A helical surface that mixes leucine, phenylalanine and methionine with arginines and glutamines poses a chemical problem: a binder must cover the oily side chains without leaving their polar neighbours short of partners. The target here is a Spo0E family aspartyl-phosphate phosphatase from Cyanophyceae, and the binder is an antibody Fv. Every structure and binding effect described is computed, not measured.

Target sequence: MMRICEIVQQTLKTGYLSIESENQLRLLLQTTKYQLEDLKAFMQLQQSAMTGAVIQESRELRHCVKH

Starting design: VH: EVQLVQSGAEVKKPGSSVKVSCKASGGIFRSYTISWVRQAPGQGLEWMGGIDGNDGTANYAQKFQGRVTITADESTSTAYMELSSLRSEDTAVYYCARSPFDILDPDEDSYSWGQGTLVTVSS VL: NFMLTQPHSVSESPGKTVTISCTRSSGGSISPFLYWYQQRPGSAPTTVIYRLFNRPSGVPDRFSGSIDSSSNSASLTISGLKTEDEADYYCQSDDFIRRLKVFGGGTKLTVL

Here is the predicted structure of the unmutated complex.
Amino acid sequence: MMRICEIVQQTLKTGYLSIESENQLRLLLQTTKYQLEDLKAFMQLQQSAMTGAVIQESRELRHCVKH
Amino acid sequence: EVQLVQSGAEVKKPGSSVKVSCKASGGIFRSYTISWVRQAPGQGLEWMGGIDGNDGTANYAQKFQGRVTITADESTSTAYMELSSLRSEDTAVYYCARSPFDILDPDEDSYSWGQGTLVTVSS
Amino acid sequence: NFMLTQPHSVSESPGKTVTISCTRSSGGSISPFLYWYQQRPGSAPTTVIYRLFNRPSGVPDRFSGSIDSSSNSASLTISGLKTEDEADYYCQSDDFIRRLKVFGGGTKLTVL
């Protein structure tokens, strides 16, 4: 299982957070003893999603209006 | 600016049911979870359950399993909470609250509370 | 399932600083999905801290959040205490895996 900081680094490189990777983050952030480095990486990912540098699959699907 | 507006106060007899509504304005309804939280007089906040605005999946606290039903209507951006088999100890203020489904959502408005709905259960 | 434990009450004088703790029971670390709510008498709760450290617009910067990994706790700190800060304060953590929310028991803050 990838660590939080590794998932973040991969996501920042591709600019895309898949649902699978997002679910891995949920698991890791809620069930493990994560380090300060991991919390900093999560906050960086949050900032990148806010600026649009990272596209979230889950958010795109939820914001999509089907006609 | 997100606002959650709840239906008005209700007076109910034991054994009946109550259905409280929560209309959310602002934001994309599918991006949020609506939770229901009650507060009996002089007591703390007690989470009852919530519903995902995207797929309508509801989850309930064990204490309320079997008595509470939470539903949502995306077309009106409204969530509903129905509590059945009412007892006097169900007298409380019932709040809805909006929270993000998304762990990266930076939108602070997604943490809004409704004004509360007093439900009084008495003979 | 985990619980969040808060002190039942805290008190302090105007102008001073108070810290309200929120301690997670066994089974994991304090989650970054942790919120603080203020509830004044007769009013709905309002959010004063989201995701451990962040203040919503309109919340004074004398409200701050922190964590302590060694005690497995989060804290709300209110500096420069004012009489209007007298309220009940609740911490709440999201469990996105189980789709549950866990509330602390609440802390009554008295400003003497």

Numbering is sequential along each chain. Binder residues are marked heavy or light, and all others belong to the target. Each variant is made from, and compared with, the best design so far.

Heavy D52 forms a salt bridge with R62, heavy L104 lies against F42, L45, Q46, A49 and Q56, and light F53 has no steady contact. Is heavy D52A + heavy L104R + light F53Y predicted to be affinity-enhancing, affinity-reducing or affinity-neutral?

Result: Strongly affinity-reducing in the prediction, so the starting design stays. No reliable bound arrangement emerges. Burying arginine in a largely nonpolar patch and losing a salt bridge are plausible causes, though neither is isolated.

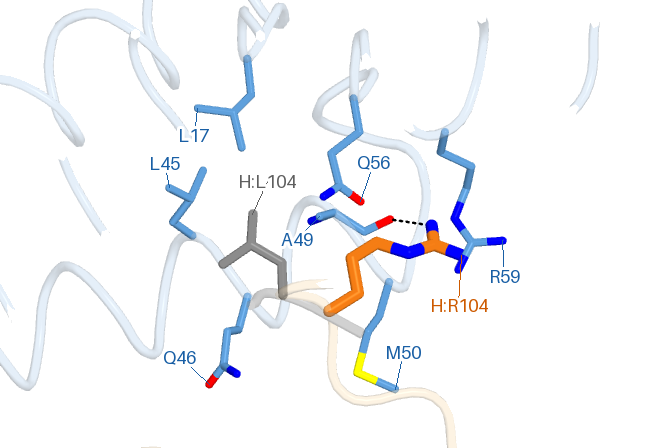
Heavy L104R, old side chain gray and new orange, with target residues including L45, Q46 and A49 in blue. Throughout, dashed lines are the polar contacts of just the one model drawn; the discussion ignores those that don't recur across predictions.

Heavy N54 rests against R62. What is heavy N54S likely to do to binding?

Result: Likely nothing, by prediction, and it is not kept. Serine only grazes R62, suggesting that the original contact contributes little.

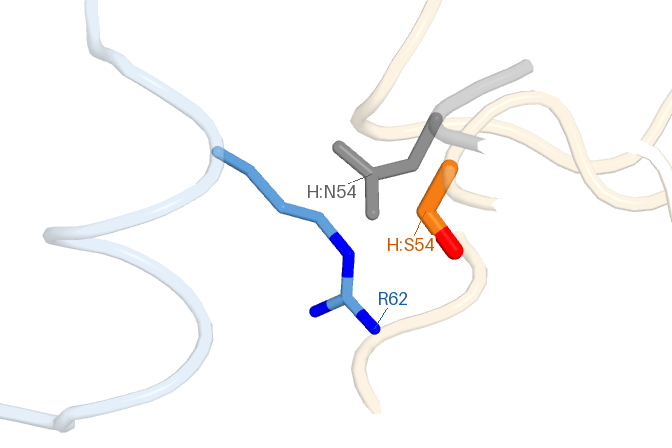
Heavy N54S with R62.

What would you expect heavy N54Q, which lengthens that same neighbour of R62, to do to binding strength?

Result: No change is expected, and asparagine stays. Glutamine hardly reaches R62, which gains a salt bridge to heavy D102 and loses a backbone hydrogen bond with heavy R30, perhaps an even trade.

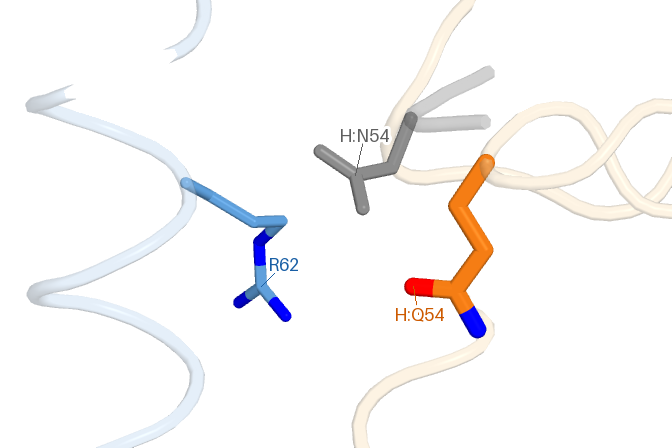
Heavy N54Q with R62.

Light I30 hydrogen-bonds through its backbone to Y34. For light I30T, in which direction does binding move, if any?

Result: No directional change is predicted, and isoleucine stays. Threonine keeps the bond, presumably because it needs no particular side chain.

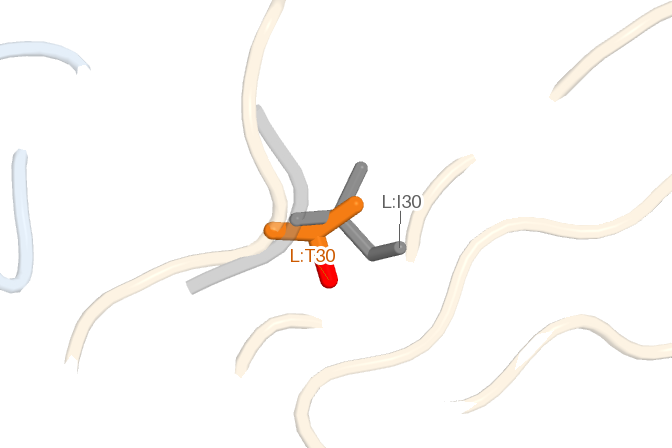
Light I30T, with no target residue close enough to draw.

Heavy S31 brushes R62 and H63, while light F96 leans on R26 and makes a backbone hydrogen bond to Q30. How would you describe the impact of heavy S31D + light F96L?

Result: Positive for predicted binding, and both swaps carry forward. Heavy D31 forms a salt bridge with R62 and both packs against and hydrogen-bonds to H63. Light L96 retains the old contacts and adds L29. An acid beside arginine is an appealing explanation, but either swap could be responsible.

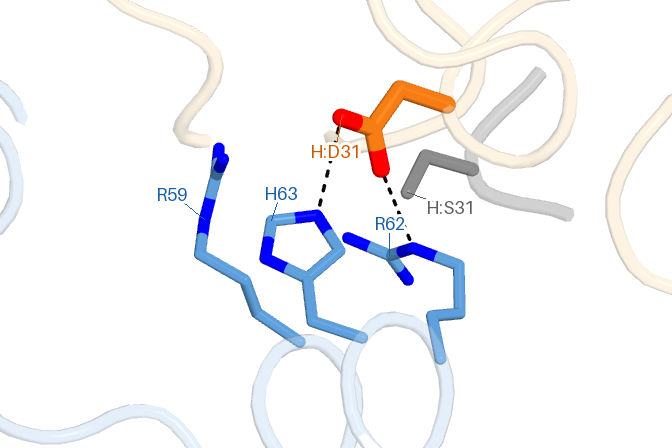
Heavy S31D with R59, R62 and H63.

Heavy F101 skims R26 and R62, and light F33 touches F42. Heavy D102 pairs with R59 and R62 and hydrogen-bonds to Q56, but sits near the like-charged E22. How would you categorise heavy F101T + heavy D102G + light F33Y?

Result: Affinity-neutral as modelled, so none is kept. Heavy T101 meets R62, light Y33 covers L29 and F42, and heavy G102 merely brushes E22. Relief from repulsion may help offset the lost salt bridges.

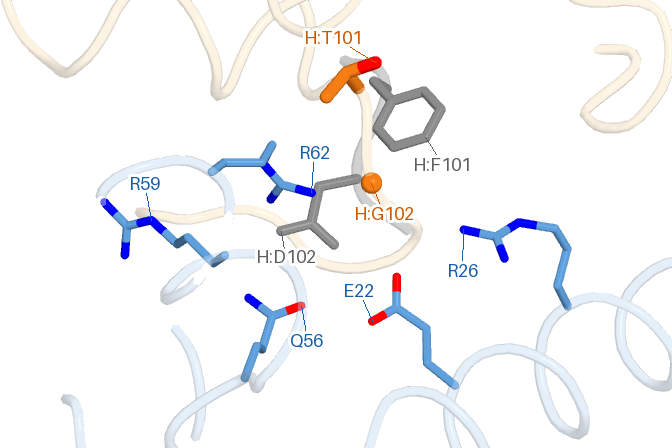
Heavy F101T + heavy D102G with E22, R26, R59 and R62.

Heavy F101 still just skims R26 and R62. What is heavy F101A likely to do to binding?

Result: Nothing appreciable is predicted, and the swap is dropped. Alanine only grazes R26, so the ring appears dispensable.

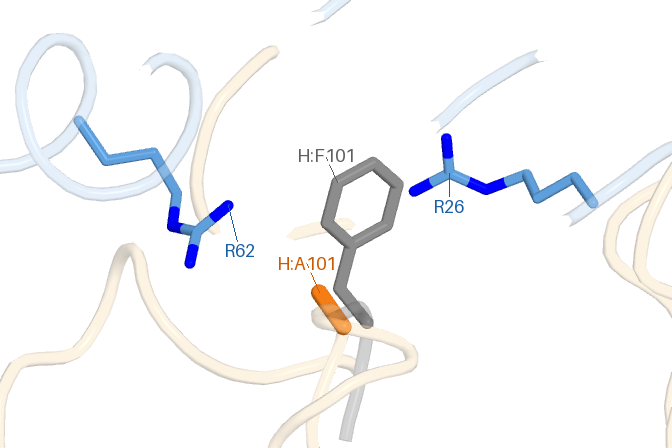
Heavy F101A with R26 and R62.

Heavy P106 sits against M50. What would you expect heavy P106T to do to binding strength?

Result: It is expected to strengthen binding, and is kept. Threonine lies against Q46 instead. Releasing proline's backbone constraint may let the loop settle better.

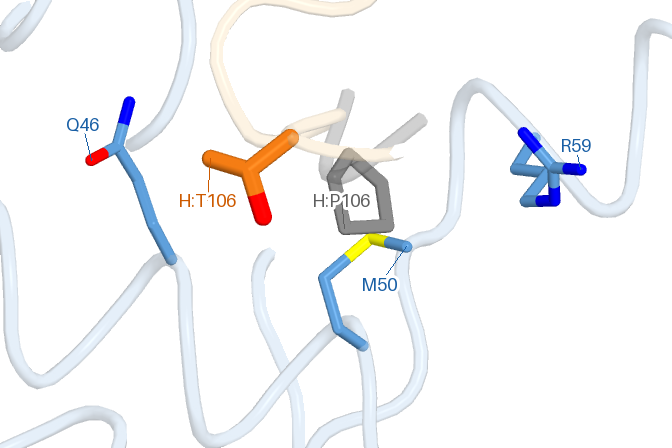
Heavy P106T with Q46, M50 and R59.

Heavy D102, near E22, bonds to Q56 and R59. Light S29 hydrogen-bonds to the backbones of T32 and Y34, and light S31 brushes Y34. Which way, if any, does heavy D102E + light S29T + light S31G move binding?

Result: Downward: predicted binding deteriorates, and none is kept. Heavy E102 pairs with R59 and R62 but loses the Q56 hydrogen bond. Light T29 touches Y34 without serine's bonds, and light G31 remains peripheral. Lost hydrogen bonds or glycine's flexibility could contribute.

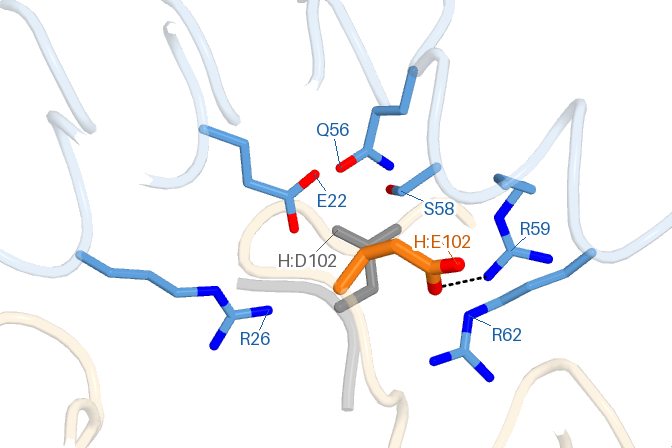
Heavy D102E with E22, Q56, R59 and R62.

Heavy R30 now scarcely reaches R62. How would you describe the impact of heavy R30K?

Result: Negligible in the prediction, so arginine stays. Lysine lies against K66 and hydrogen-bonds to its backbone, but contacts so near the target's end may be worth little.

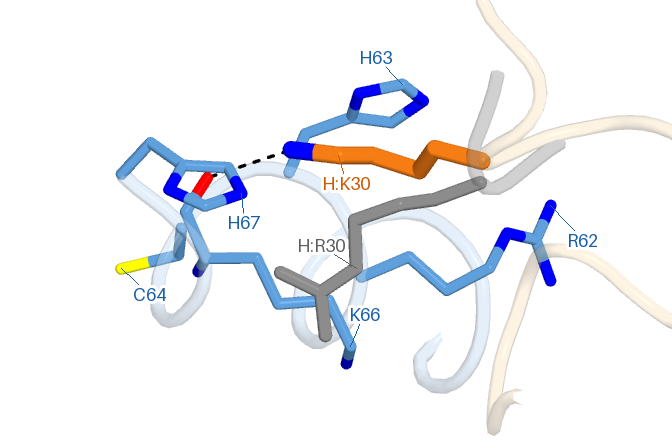
Heavy R30K with R62, H63 and K66.

Heavy T106 touches Q46, heavy D109 has no steady partner, and light S29 bonds to T32 and Y34. How would you categorise heavy T106V + heavy D109K + light S29V?

Result: Affinity-enhancing as computed, and all three carry forward. Heavy V106 covers Q46 and M50, light V29 trades hydrogen bonds for packing against K33 and Y34, and heavy K109 finds no partner. Better nonpolar packing is plausible, though no swap is tested alone.

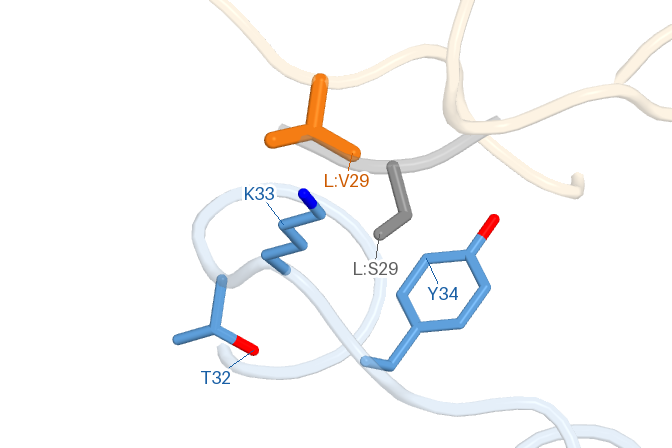
Light S29V with T32, K33 and Y34.

Light I30 bonds through its backbone to Y34, light F33 covers L29 and F42, and light I97 meets L27 and Q30. What is light I30Y + light F33Y + light I97F likely to do to binding?

Result: It is predicted to diminish binding greatly, and is discarded. Light Y30 spreads over Y34, Q35, L36 and L39, and light F97 adds T31. However, light Y33 only grazes F42 and Q46, while heavy I28 and heavy D31 lose H63. Together, the larger side chains may shift how the antibody sits.

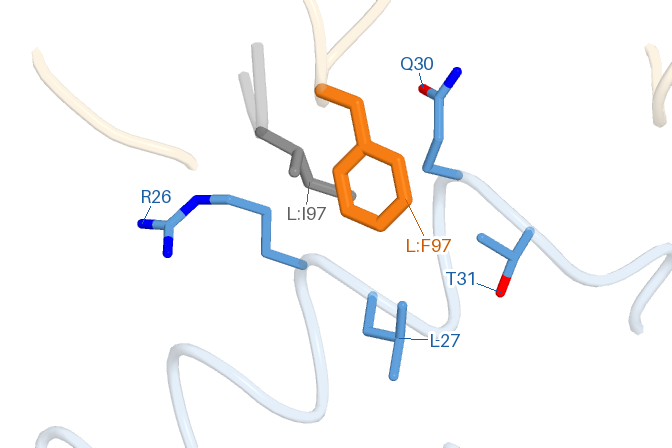
Light I97F with L27, Q30 and T31.

Heavy F101 now rests against R26. What would you expect heavy F101I to do to binding strength?

Result: Stronger binding is predicted, and the swap is kept. Isoleucine makes only glancing contact with R26, so the contacts do not explain the gain.

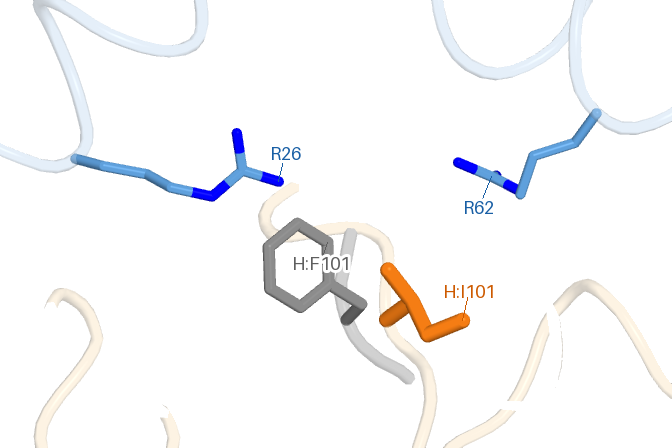
Heavy F101I with R26 and R62.

Light L52 touches L39. For light L52V, in which direction does binding move, if any?

Result: No directional change is computed, and leucine stays. Valine loses contact, but light F53 takes up L39, possibly compensating.

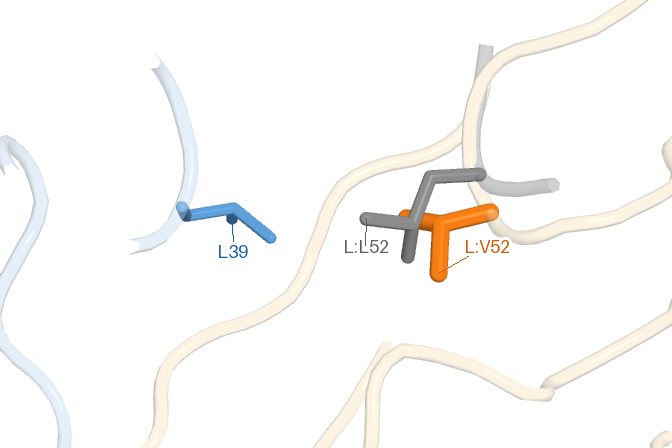
Light L52V with L39.

Heavy I103 nestles among E22, R26 and F42, and heavy V106 covers Q46 and M50. How would you describe the impact of heavy I103D + heavy V106D?

Result: Strongly negative for predicted binding, so neither is kept. Heavy D103 gains a salt bridge with R26 but loses F42 and sits near the like-charged E22. Heavy D106 hardly reaches M50. The new ion pair probably cannot repay the lost packing and the cost of stripping water from acids.

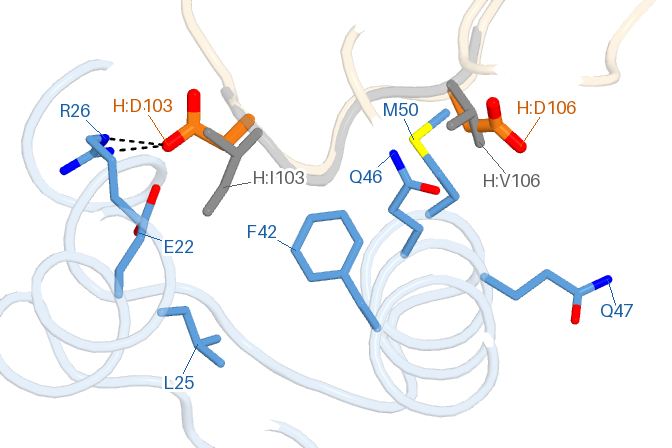
Heavy I103D + heavy V106D with E22, R26, F42, Q46 and M50.

Heavy K109 has no steady target contact. How would you categorise heavy K109R?

Result: Affinity-neutral by prediction, and lysine stays. Arginine keeps the charge and also finds no partner, which probably explains the tie.

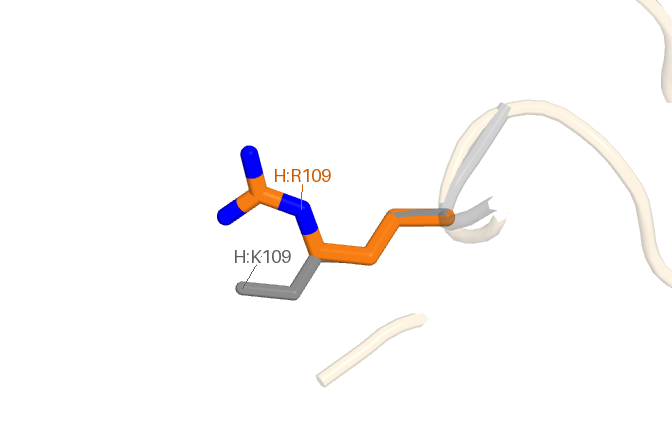
Heavy K109R, with no target residue close enough to draw.

The best design overall differs from the start by heavy S31D + heavy F101I + heavy P106V + heavy D109K + light S29V + light F96L, and is predicted to bind far better.

Final design: VH: EVQLVQSGAEVKKPGSSVKVSCKASGGIFRDYTISWVRQAPGQGLEWMGGIDGNDGTANYAQKFQGRVTITADESTSTAYMELSSLRSEDTAVYYCARSPIDILDVDEKSYSWGQGTLVTVSS VL: NFMLTQPHSVSESPGKTVTISCTRSSGGVISPFLYWYQQRPGSAPTTVIYRLFNRPSGVPDRFSGSIDSSSNSASLTISGLKTEDEADYYCQSDDLIRRLKVFGGGTKLTVL

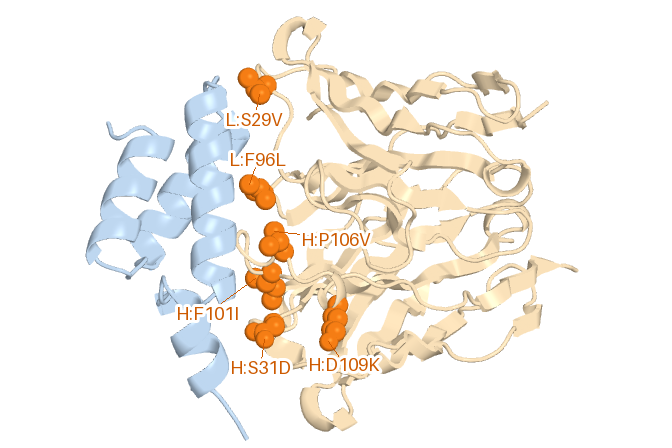
The final complex, target pale blue and binder pale orange, with side chains that differ from the start as orange spheres.

The predictions favor a nonpolar core, with heavy I103 and heavy L104 around F42, and light P32 and light F33 over L29 and F42. Beside it, they favor uncharged, branched side chains: threonine or valine at heavy 106 against Q46, and isoleucine at heavy 101 for reasons unclear. Acids at heavy 31 and heavy 102 complement the R59, R62 and H63 edge, although the latter acid can be lost alongside other swaps without a net cost. Light 30 and light 96 supply backbone hydrogen bonds to Y34 and Q30, while heavy 30, heavy 54, heavy 109 and light 52 tolerate the similar residues tried.

Judging from combined swaps, the predictions argue against charge at heavy 103, heavy 104 and heavy 106, and against enlarging several light-chain contact residues at once, even when that adds contacts.